Design review of an antibody Fv against a DUF3303 domain-containing protein

The chemical problem at this site was that greasy and charged groups lay side by side. On the target, a DUF3303 domain-containing protein from the Terrabacteria group, a helix mixed aromatic rings with acids, and a loop carrying another acid led into a strand offering backbone hydrogen bonds. All structures and outcomes described here were predicted by computation, and none was measured.

Target sequence: MLFHVTHIHSPETCPAHDPEQARATFGKILGSAEEIGVKLVGAWVDGPAHTAYFVVETDSAEKLFDLFYPALDIASAEISPVEDTLALFKRRFAEQKG

Starting design: VH: QVQLQESGAELVRPGASVKLSCKASGYSDNINPMNWVKQRPGQGLEWIGNIIFFFDLTNYNQKFKDKATLTVDKSSNTAYIQLSSPTSEDSAVYYCTRRHFGVFYWGQGTTLTVSA VL: DIQLTQSPALMSASPGEKVTMTCSASSSVSRMYWYQQKPRSSPKPWIYLTSKLASGVPARFSGSGSGTSYSLTISSMEAEDAATYYCQQHGQYTSTFGGGTKLELK

A model of the two together, with the target as the first chain:
């Protein structure tokens, strides 16, 4: 199942100014996904907006809490289940031909 | 402008079912846990447990696992705590608290009185 | 679970005195949170992420520490600082509070 994650931190707690914190938060997230059993489909950052975006795939949504926990001290995160739009459209058009 | 709004004071008889609520507003995340905290008169703060809205995932202080049941209504962004078989020892103020960008904000507290 | 021990349980200070109270953890924690509570009021966020002051907290307050040892310091006691202070840690799944330090004006 695919999930989209919007991850926002405050300018005051921004890890860009603290390499140790960056490693302990974002480094931990990026480095531990495979071990936790979460496929990291993509990860992007908008540095000026203090926002990171992730698309992840997992068989258990609870693993996402384990994955993002290291950064919850400094950030908020919104997780949404998502579906591949192209696949959805292909499936809907195939049904209409029937 | 995050806000936690708790339900009003309750007076119940021993053994009567009681369910307290905490409505969250202004939060953009769905993964920071909502925590419940108990404080008896003149005593310190006790962490009861938490619930993560997105997952319906609960964690309990072992002391309260047979006393408290935490639930959430995602559509109203409201958390609940239900106390089983209330006794006079459950008379306390119950707070909800939730993190927003590192800072834990608190509700006003709900006073529960369990009559003799 | 991680136990938090606050010391002293009760202390008093005259206006202008430096005040330091401690919070000791039974095992290492990464952050400490502090709350101020006055009678008949909900706890107020005071210090978060170990050393950051919550909104509206006077600059005379500071927080420090790491590992198992954390402290809250008031550089110069004022009458309004008389309150009970609680420390709290948050683990991944569970959390604990210290027993509190009651600070009285002498």
């Amino acid at each position: 199942m695919l999930f989209h994650v919007t991850h926002i931190h405050s300018p005051e707690t921004c890890p860009a100014h603290d390499p140790e914190q960056a490693r302990a938060t974002f480094g931990k997230i990026l480095g531990s996904a495979e071990e936790i059993g979460v496929k990291l489909v993509g990860a992007w950052v908008d540095g000026p907006a203090h926002t990171a975006y992730f698309v992840v795939e997992t068989d258990s949504a609870e693993k996402l809490f384990d994955l993002f926990y290291p950064a919850l001290d400094i950030a908020s995160a919104e997780i949404s289940p998502v579906e591949d739009t192209l696949a959805l459209f292909k499936r809907r058009f195939a049904e209409q031909k029937g | 402008q995050v806000q936690l709004q708790e339900s009003g004071a309750e007076l119940v008889r021993p053994g009567a079912s009681v369910k307290l609520s905490c409505k969250a507003s202004g939060y953009s995340d769905n993964i920071n846990p909502m925590n419940w905290v108990k404080q008896r008169p003149g005593q310190g703060l006790e962490w009861i447990g938490n619930i993560i809205f997105f997952f319906d995932l609960t964690n309990y202080n072992q002391k309260f696992k047979d006393k408290a049941t935490l639930t959430v209504d995602k559509s109203s962004n409201t958390a609940y705590i239900q106390l089983s078989s209330p006794t006079s020892e459950d008379s306390a103020v119950y707070y909800c608290t939730r993190r927003h960008f590192g800072v834990f904000y608190w509700g006003q507290g709900t006073t529960l009185t369990v009559s003799a | 679970d991680i136990q938090l021990t606050q010391s002293p349980a009760l202390m008093s200070a005259s206006p202008g005195e430096k005040v330091t109270m401690t919070c000791s953890a039974s095992s290492s924690v990464s952050r400490m949170y502090w709350y101020q509570q006055k009678p008949r009021s909900s706890p107020k966020p005071w210090i978060y992420l170990t050393s950051k002051l919550a909104s509206g907290v006077p600059a005379r307050f500071s927080g420090s520490g790491s590992g198992t040892s954390y402290s809250l310091t008031i550089s110069s006691m004022e009458a309004e600082d008389a309150a009970t202070y609680y420390c709290q840690q948050h683990g991944q799944y569970t959390s604990t509070f210290g027993g509190g330090t009651k600070l009285e004006l002498k």

Numbering runs sequentially along each chain and follows no antibody scheme. Binder residues are marked VH or VL, and all others belong to the target. Each trial altered the working design, meaning the best one found up to that point.

The first trial, VH Asp29Pro, was expected to weaken the complex greatly. The aspartate in CDR-H1 had rested against Ser76 and Ala77 of the target strand, whereas the proline variant could not be placed reliably on the target. Proline restricts the backbone and has no amide hydrogen, so it may have distorted the loop. The starting design was retained.

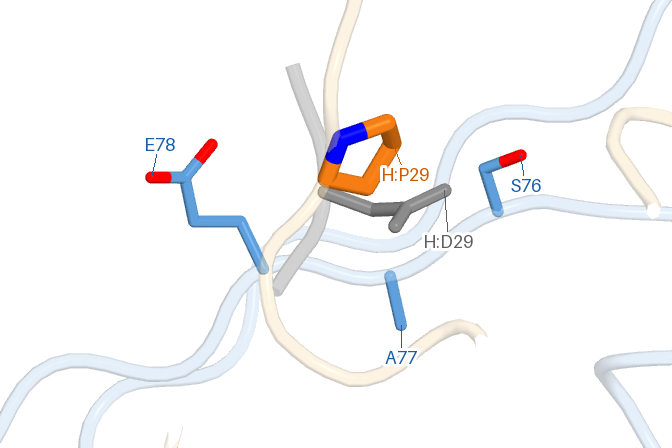
VH Asp29Pro near Ser76, Ala77 and Glu78, with the old side chain gray, the new one orange and target residues blue. Each close-up shows one of several predicted models, with close polar atoms joined by dashes; the discussion ignores those that don't recur across predictions.

Modelling suggested that VH Phe55Ile with VH Phe101Lys enhanced recognition of the target. In CDR-H2, isoleucine kept Ala61 and Glu62 but gave up Leu64 and Phe65, while neighbouring VH Phe54 gained Ala61 and Leu64. In CDR-H3, lysine still lay against Ile8 and Ser10 and made a backbone hydrogen bond to Ser76, which VH His100 also began to bond. Removing bulky rings may have let the loops settle, though neither replacement could be credited alone. Both entered the working design.

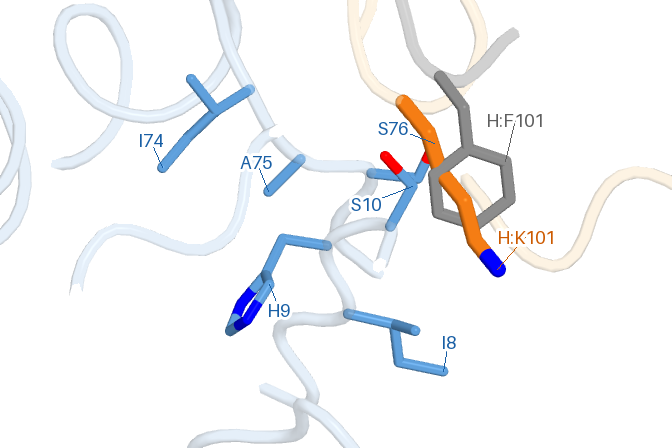
VH Phe101Lys with target Ile8, His9, Ser10 and Ser76.

With VH Asn30Tyr and VH Lys101Thr in place, predicted engagement was far worse than for the working design. The asparagine had paired backbone to backbone with Ala77 and bonded to the backbone of Ile79, but tyrosine held no lasting contact. The short threonine touched Ala75 instead of Ile8, Ser10 and Ser76. Lost strand pairing and lost reach were both plausible causes, and the pair was dropped.

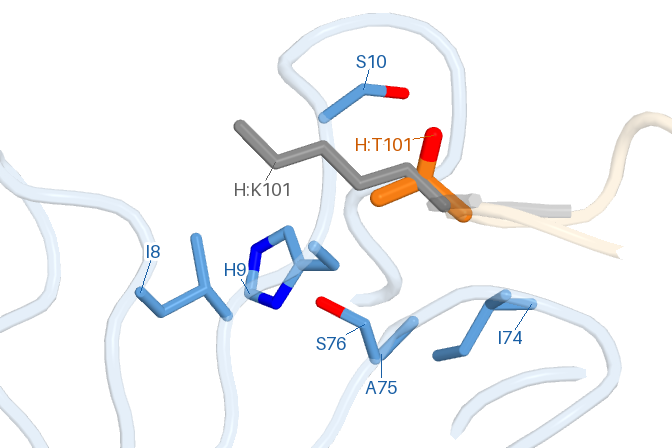
VH Lys101Thr with target Ile8, Ser10, Ala75 and Ser76.

The variant carrying VH Asp29His and VH Arg99Val showed greatly reduced binding in the prediction. Histidine exchanged the bonds to Ser76 and Ala77 for backbone pairing with Ile79, and VH Asn30 lost its strand bonds, suggesting that the loop had slipped. Valine still touched Asp73 but could not reproduce arginine's salt bridge to it or its bond to the Leu72 backbone. Neither replacement was kept.

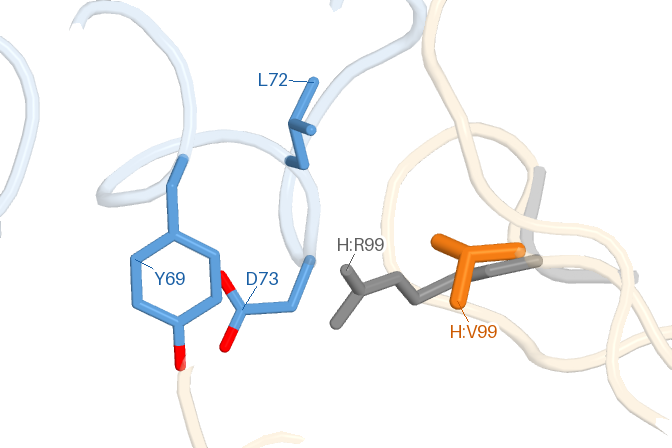
VH Arg99Val with target Tyr69, Leu72 and Asp73.

Set against the working design, VH Ile31Met was computed to be about equivalent. Methionine kept the hydrophobic contacts with Phe65, Leu72, Ala77 and Ile79 and added Phe68, while the bond from VH Lys101 to Ser76 disappeared. The patch apparently accepted either a branched or a flexible nonpolar chain. Isoleucine stayed.

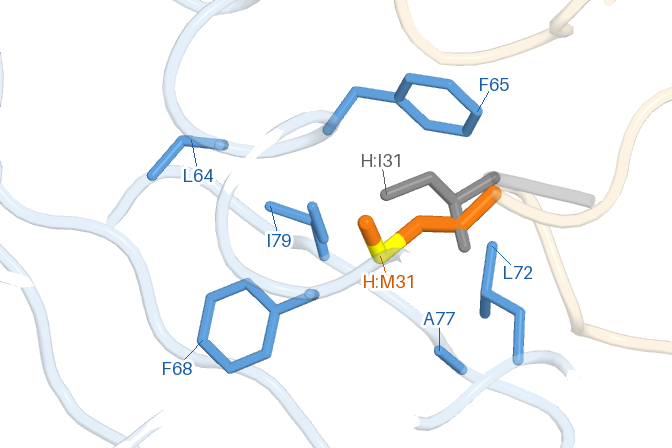
VH Ile31Met among target Phe65, Phe68, Leu72, Ala77 and Ile79.

Together, VH Ser28Asn and VL Gln92Arg were expected to strengthen the complex. Asparagine lay against Glu78, which serine had only grazed. Arginine in CDR-L3 preserved glutamine's contacts with Phe65 and Tyr69 and turned a hydrogen bond to Asp66 into a salt bridge. A long chain with a positive tip plausibly suited an acid flanked by rings, although its share of the gain was not isolated. VH Arg99 lost its salt bridge to Asp73, yet both replacements advanced into the working design.

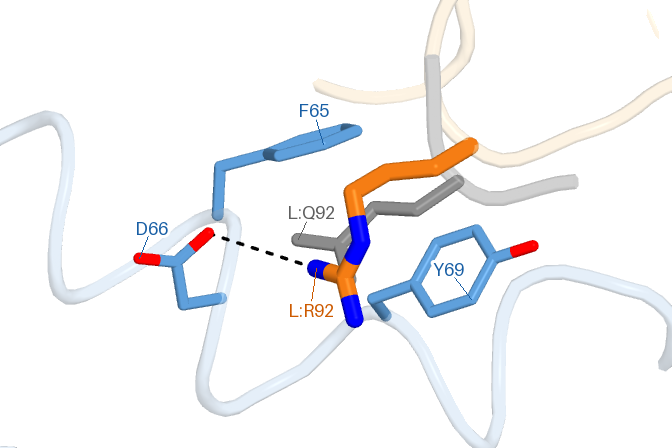
VL Gln92Arg with target Phe65, Asp66 and Tyr69.

The model suggested that VL Arg31Thr with VL Tyr93Lys severely hindered recognition. Threonine in CDR-L1 scarcely reached Asp73, ending the arginine's salt bridge, and lysine did not replace the tyrosine's contact with Phe65. VL Arg92 also left Phe65. VH Arg99 recovered its bridge to Asp73, apparently without making up for the lost charge and aromatic cover. The pair was discarded.

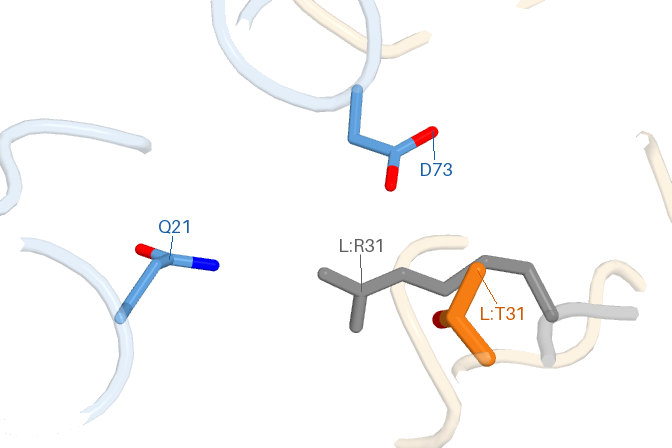
VL Arg31Thr with target Gln21 and Asp73.

With VL His90Asn, the target was predicted to be engaged about as well as before. Neither side chain made a persistent target contact, which probably explained the indifference. Histidine was retained.

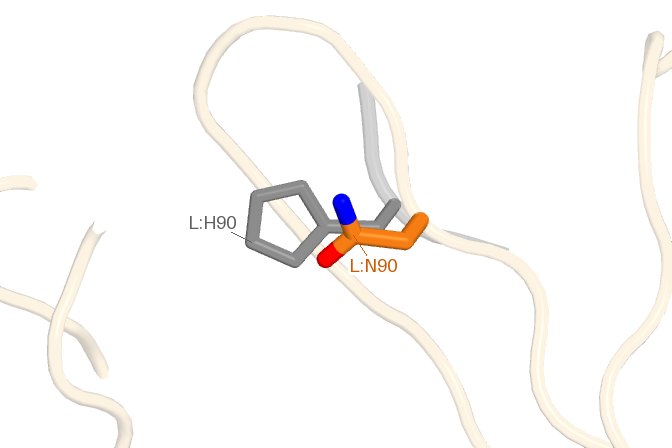
VL His90Asn, with no target residue near enough to be drawn.

The VH Asp29Phe and VH Asn30Asp variant had much lower predicted binding. Phenylalanine merely brushed Glu78 and could not supply the side-chain hydrogen bonding of its predecessor. The new aspartate touched Ala77 and Glu78 but lost the strand bonds, and pairing with Ala77 passed to VH Ile31. Unlike asparagine, aspartate cannot donate a side-chain hydrogen bond, and its charge may have been unwelcome beside Glu78. Neither was adopted.

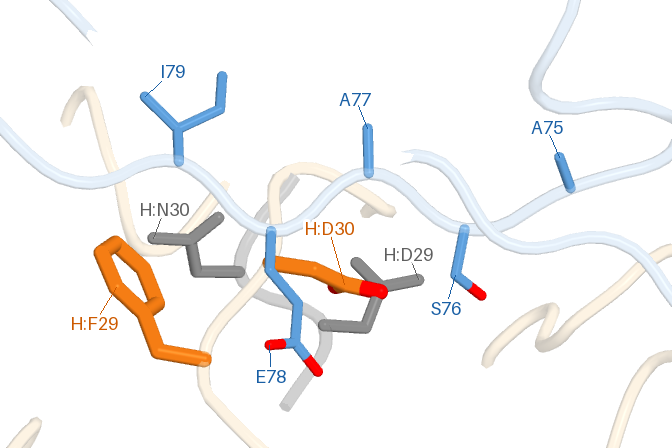
VH Asn30Asp and VH Asp29Phe along target Ser76, Ala77, Glu78 and Ile79.

Compared with the working design, VH Asn28Ser with VH Ile55Leu was computed to be weaker. Returning to serine loosened the contact with Glu78, while leucine touched Ala61, Glu62 and Phe65, just as isoleucine did by this stage. The loss at Glu78 was the more visible change, but the different branching of leucine could also have mattered. Both were set aside.

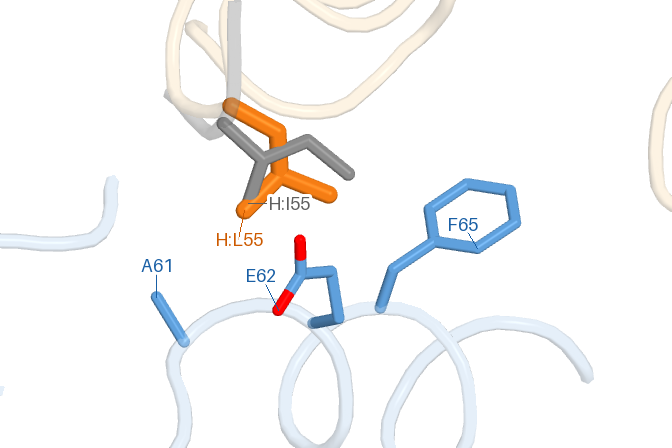
VH Ile55Leu with target Ala61, Glu62 and Phe65.

Combining VH Ile55Tyr and VL Leu49Ile was expected to weaken the complex substantially. Tyrosine gained a hydrogen bond to the Ala61 backbone but lost Phe65, and the isoleucine in CDR-L2 touched Ile74 where leucine had touched Asp73. VH Asn28 and VL Arg92 also lost contacts. A ring may have been too bulky against the helix, or the altered branching may have disturbed the fit at the target loop. The working design stood.

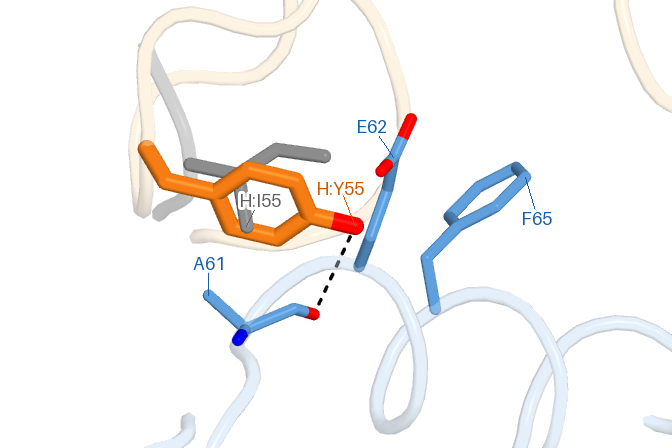
VH Ile55Tyr with target Ala61, Glu62 and Phe65.

Modelling indicated that VH Ile55Pro hindered recognition. Proline touched the same Ala61, Glu62 and Phe65, so its own contacts did not explain the result. VH Phe54 lost Leu64, VH Asn28 lost Glu78 and VL Arg92 lost Phe65, hinting that a constrained loop had shifted the whole fit. Proline was not kept.

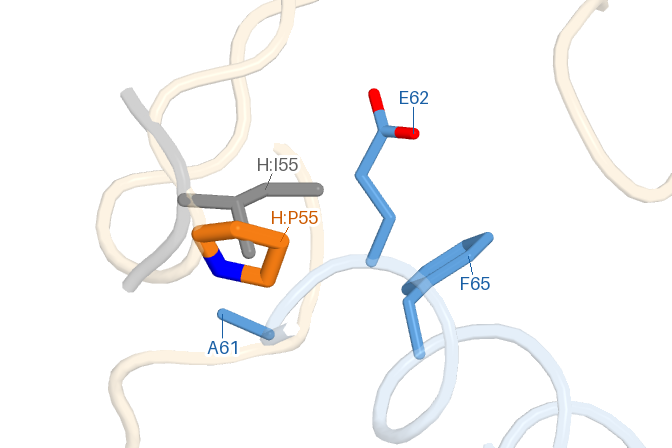
VH Ile55Pro with target Ala61, Glu62 and Phe65.

With VH Asn32His and VH Lys101Phe, modelled engagement was worse than for the working design. Histidine retained the Leu72 contact and the bond to the Ala75 backbone, and also touched Ser76. Phenylalanine covered Ile8, His9 and Ser10, but the hydrogen bonds to Ser76 from VH positions 100 and 101 vanished. Those bonds had arrived with lysine, so the ring seemed a likely cause, although histidine was never tested alone. Neither went forward.

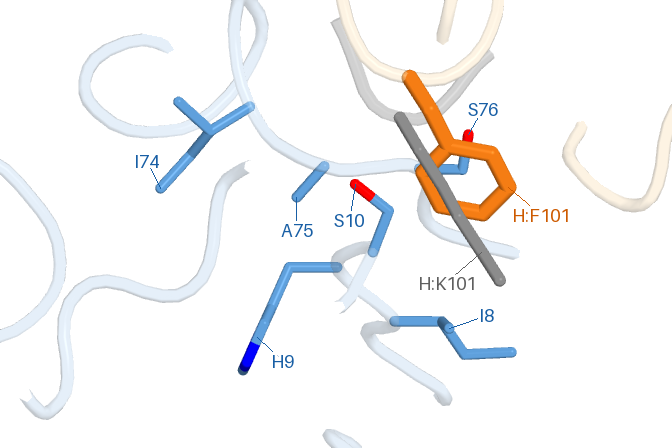
VH Lys101Phe with target Ile8, His9, Ser10 and Ser76.

The VH Asp29Ser variant showed essentially unchanged predicted binding. Serine lost the hydrogen bond to Ser76 but still rested against that residue and bonded to the Ala77 backbone. This suggested that a small polar side chain was sufficient and the negative charge dispensable. Aspartate remained in the working design.

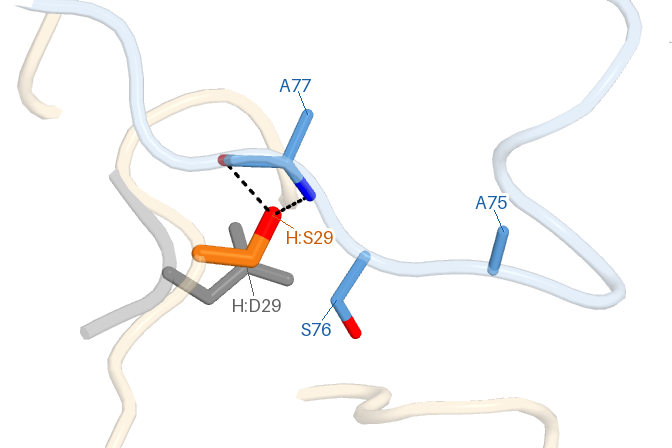
VH Asp29Ser with target Ala75, Ser76 and Ala77.

Against the working design, VH Ile55Arg was predicted to be weaker. Arginine touched only Ala61, losing Glu62 and Phe65, and both VL Arg92 and VL Tyr93 came away from Phe65. No salt bridge formed with Glu62, so a nearby acid was evidently not enough to accommodate a long, charged chain. Isoleucine was kept.

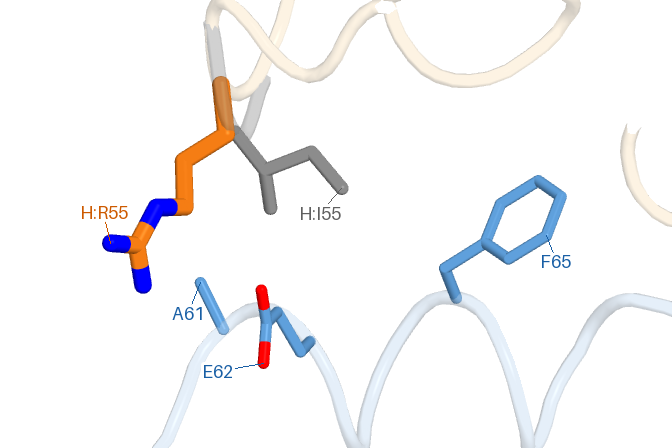
VH Ile55Arg with target Ala61, Glu62 and Phe65.

Pairing VH Asp29Ser with VL Leu49Gly was expected to weaken the complex sharply. Serine behaved as it had alone, while glycine had no side chain to lay against Asp73. VH Ile31 lost Phe65, and VH Asn32 lost Leu72 and Ala75. Because the serine had been neutral by itself, the glycine was the likely cause, perhaps by removing support for the target loop. The pair was dropped.

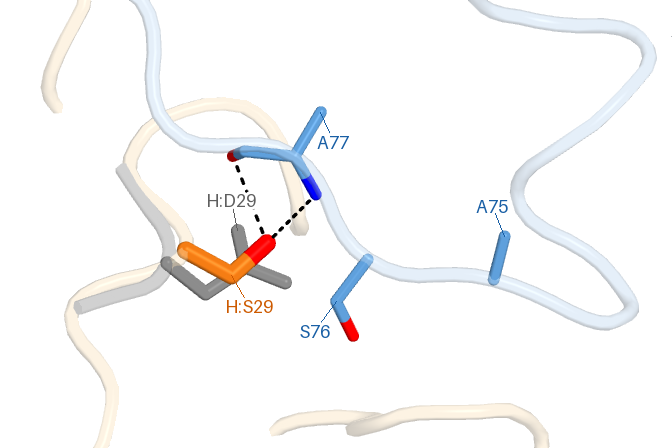
VH Asp29Ser with target Ala75, Ser76 and Ala77.

The model suggested that VH Phe54Leu enhanced recognition. Leucine kept only Ile79, giving up the ring's contacts with Phe3, Ala61 and Leu64. Meanwhile VH Asn30 moved from Glu78 to lie against Ile79, VH Ile31 reached Phe68, and VH Tyr27 bonded to the Glu78 backbone. The smaller side chain may have allowed CDR-H1 to seat more closely. It was taken into the working design.

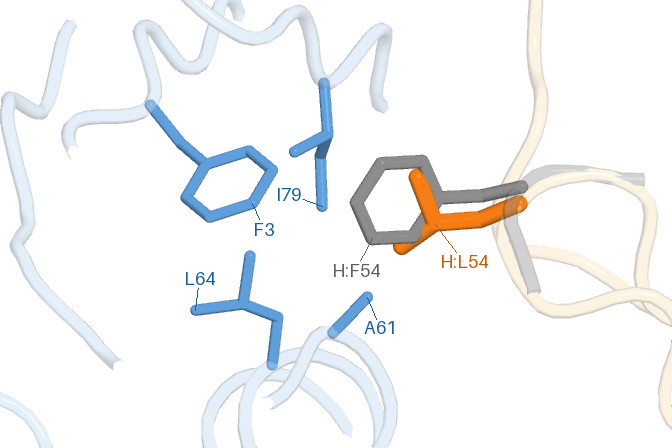
VH Phe54Leu with target Phe3, Ala61, Leu64 and Ile79.

That design was the best overall, with a confidently modelled interface and predicted binding far better than at the start. It carried VH Ser28Asn, VH Phe54Leu, VH Phe55Ile, VH Phe101Lys and VL Gln92Arg.

Final design: VH: QVQLQESGAELVRPGASVKLSCKASGYNDNINPMNWVKQRPGQGLEWIGNIIFLIDLTNYNQKFKDKATLTVDKSSNTAYIQLSSPTSEDSAVYYCTRRHKGVFYWGQGTTLTVSA VL: DIQLTQSPALMSASPGEKVTMTCSASSSVSRMYWYQQKPRSSPKPWIYLTSKLASGVPARFSGSGSGTSYSLTISSMEAEDAATYYCQQHGRYTSTFGGGTKLELK

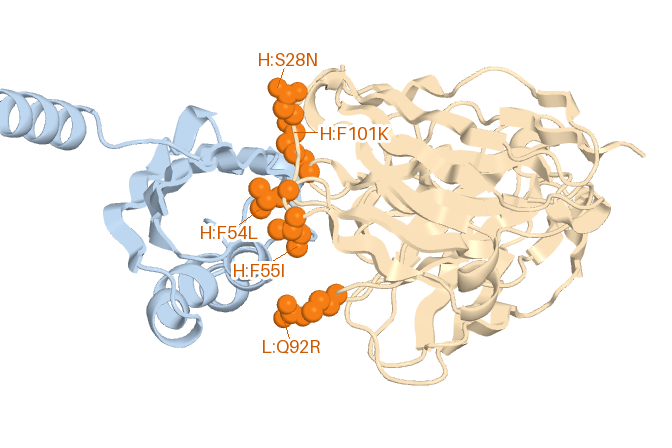
The whole final complex, with the target pale blue, the binder pale orange and side chains that differ from the start as orange spheres.

Taken together, the predictions favored a CDR-H1 hydrogen-bonded along the target strand from Ser76 to Ile79, with a small polar residue, aspartate or serine, at VH 29 and asparagine at VH 30. Beside it, the patch around Phe65, Leu72 and Ile79 suited isoleucine or methionine at VH 31. In CDR-H2 they favored moderate aliphatic side chains, with leucine at VH 54 and isoleucine at VH 55.

The favored design also met the target's acids with arginines, VL Arg92 at Asp66 and VL Arg31 and VH Arg99 at Asp73, with VL Leu49 supporting the latter acid. VL Tyr93 covered Phe65, VH Asn28 touched Glu78, and VH Lys101 spanned Ile8 to Ser10 while bonding to Ser76. Apart from the leucine, these preferences rested on paired replacements that were never separated, and were less certain.

The predictions disfavored proline at VH 29 or VH 55, arginine at VH 55 and glycine at VL 49. Variants that put rings at VH 29 or VH 30, or removed an arginine facing Asp73, also fared poorly, though always alongside another replacement. On this target, preserving the strand bonds and the cover over Phe65 appeared to matter more than adding bulk.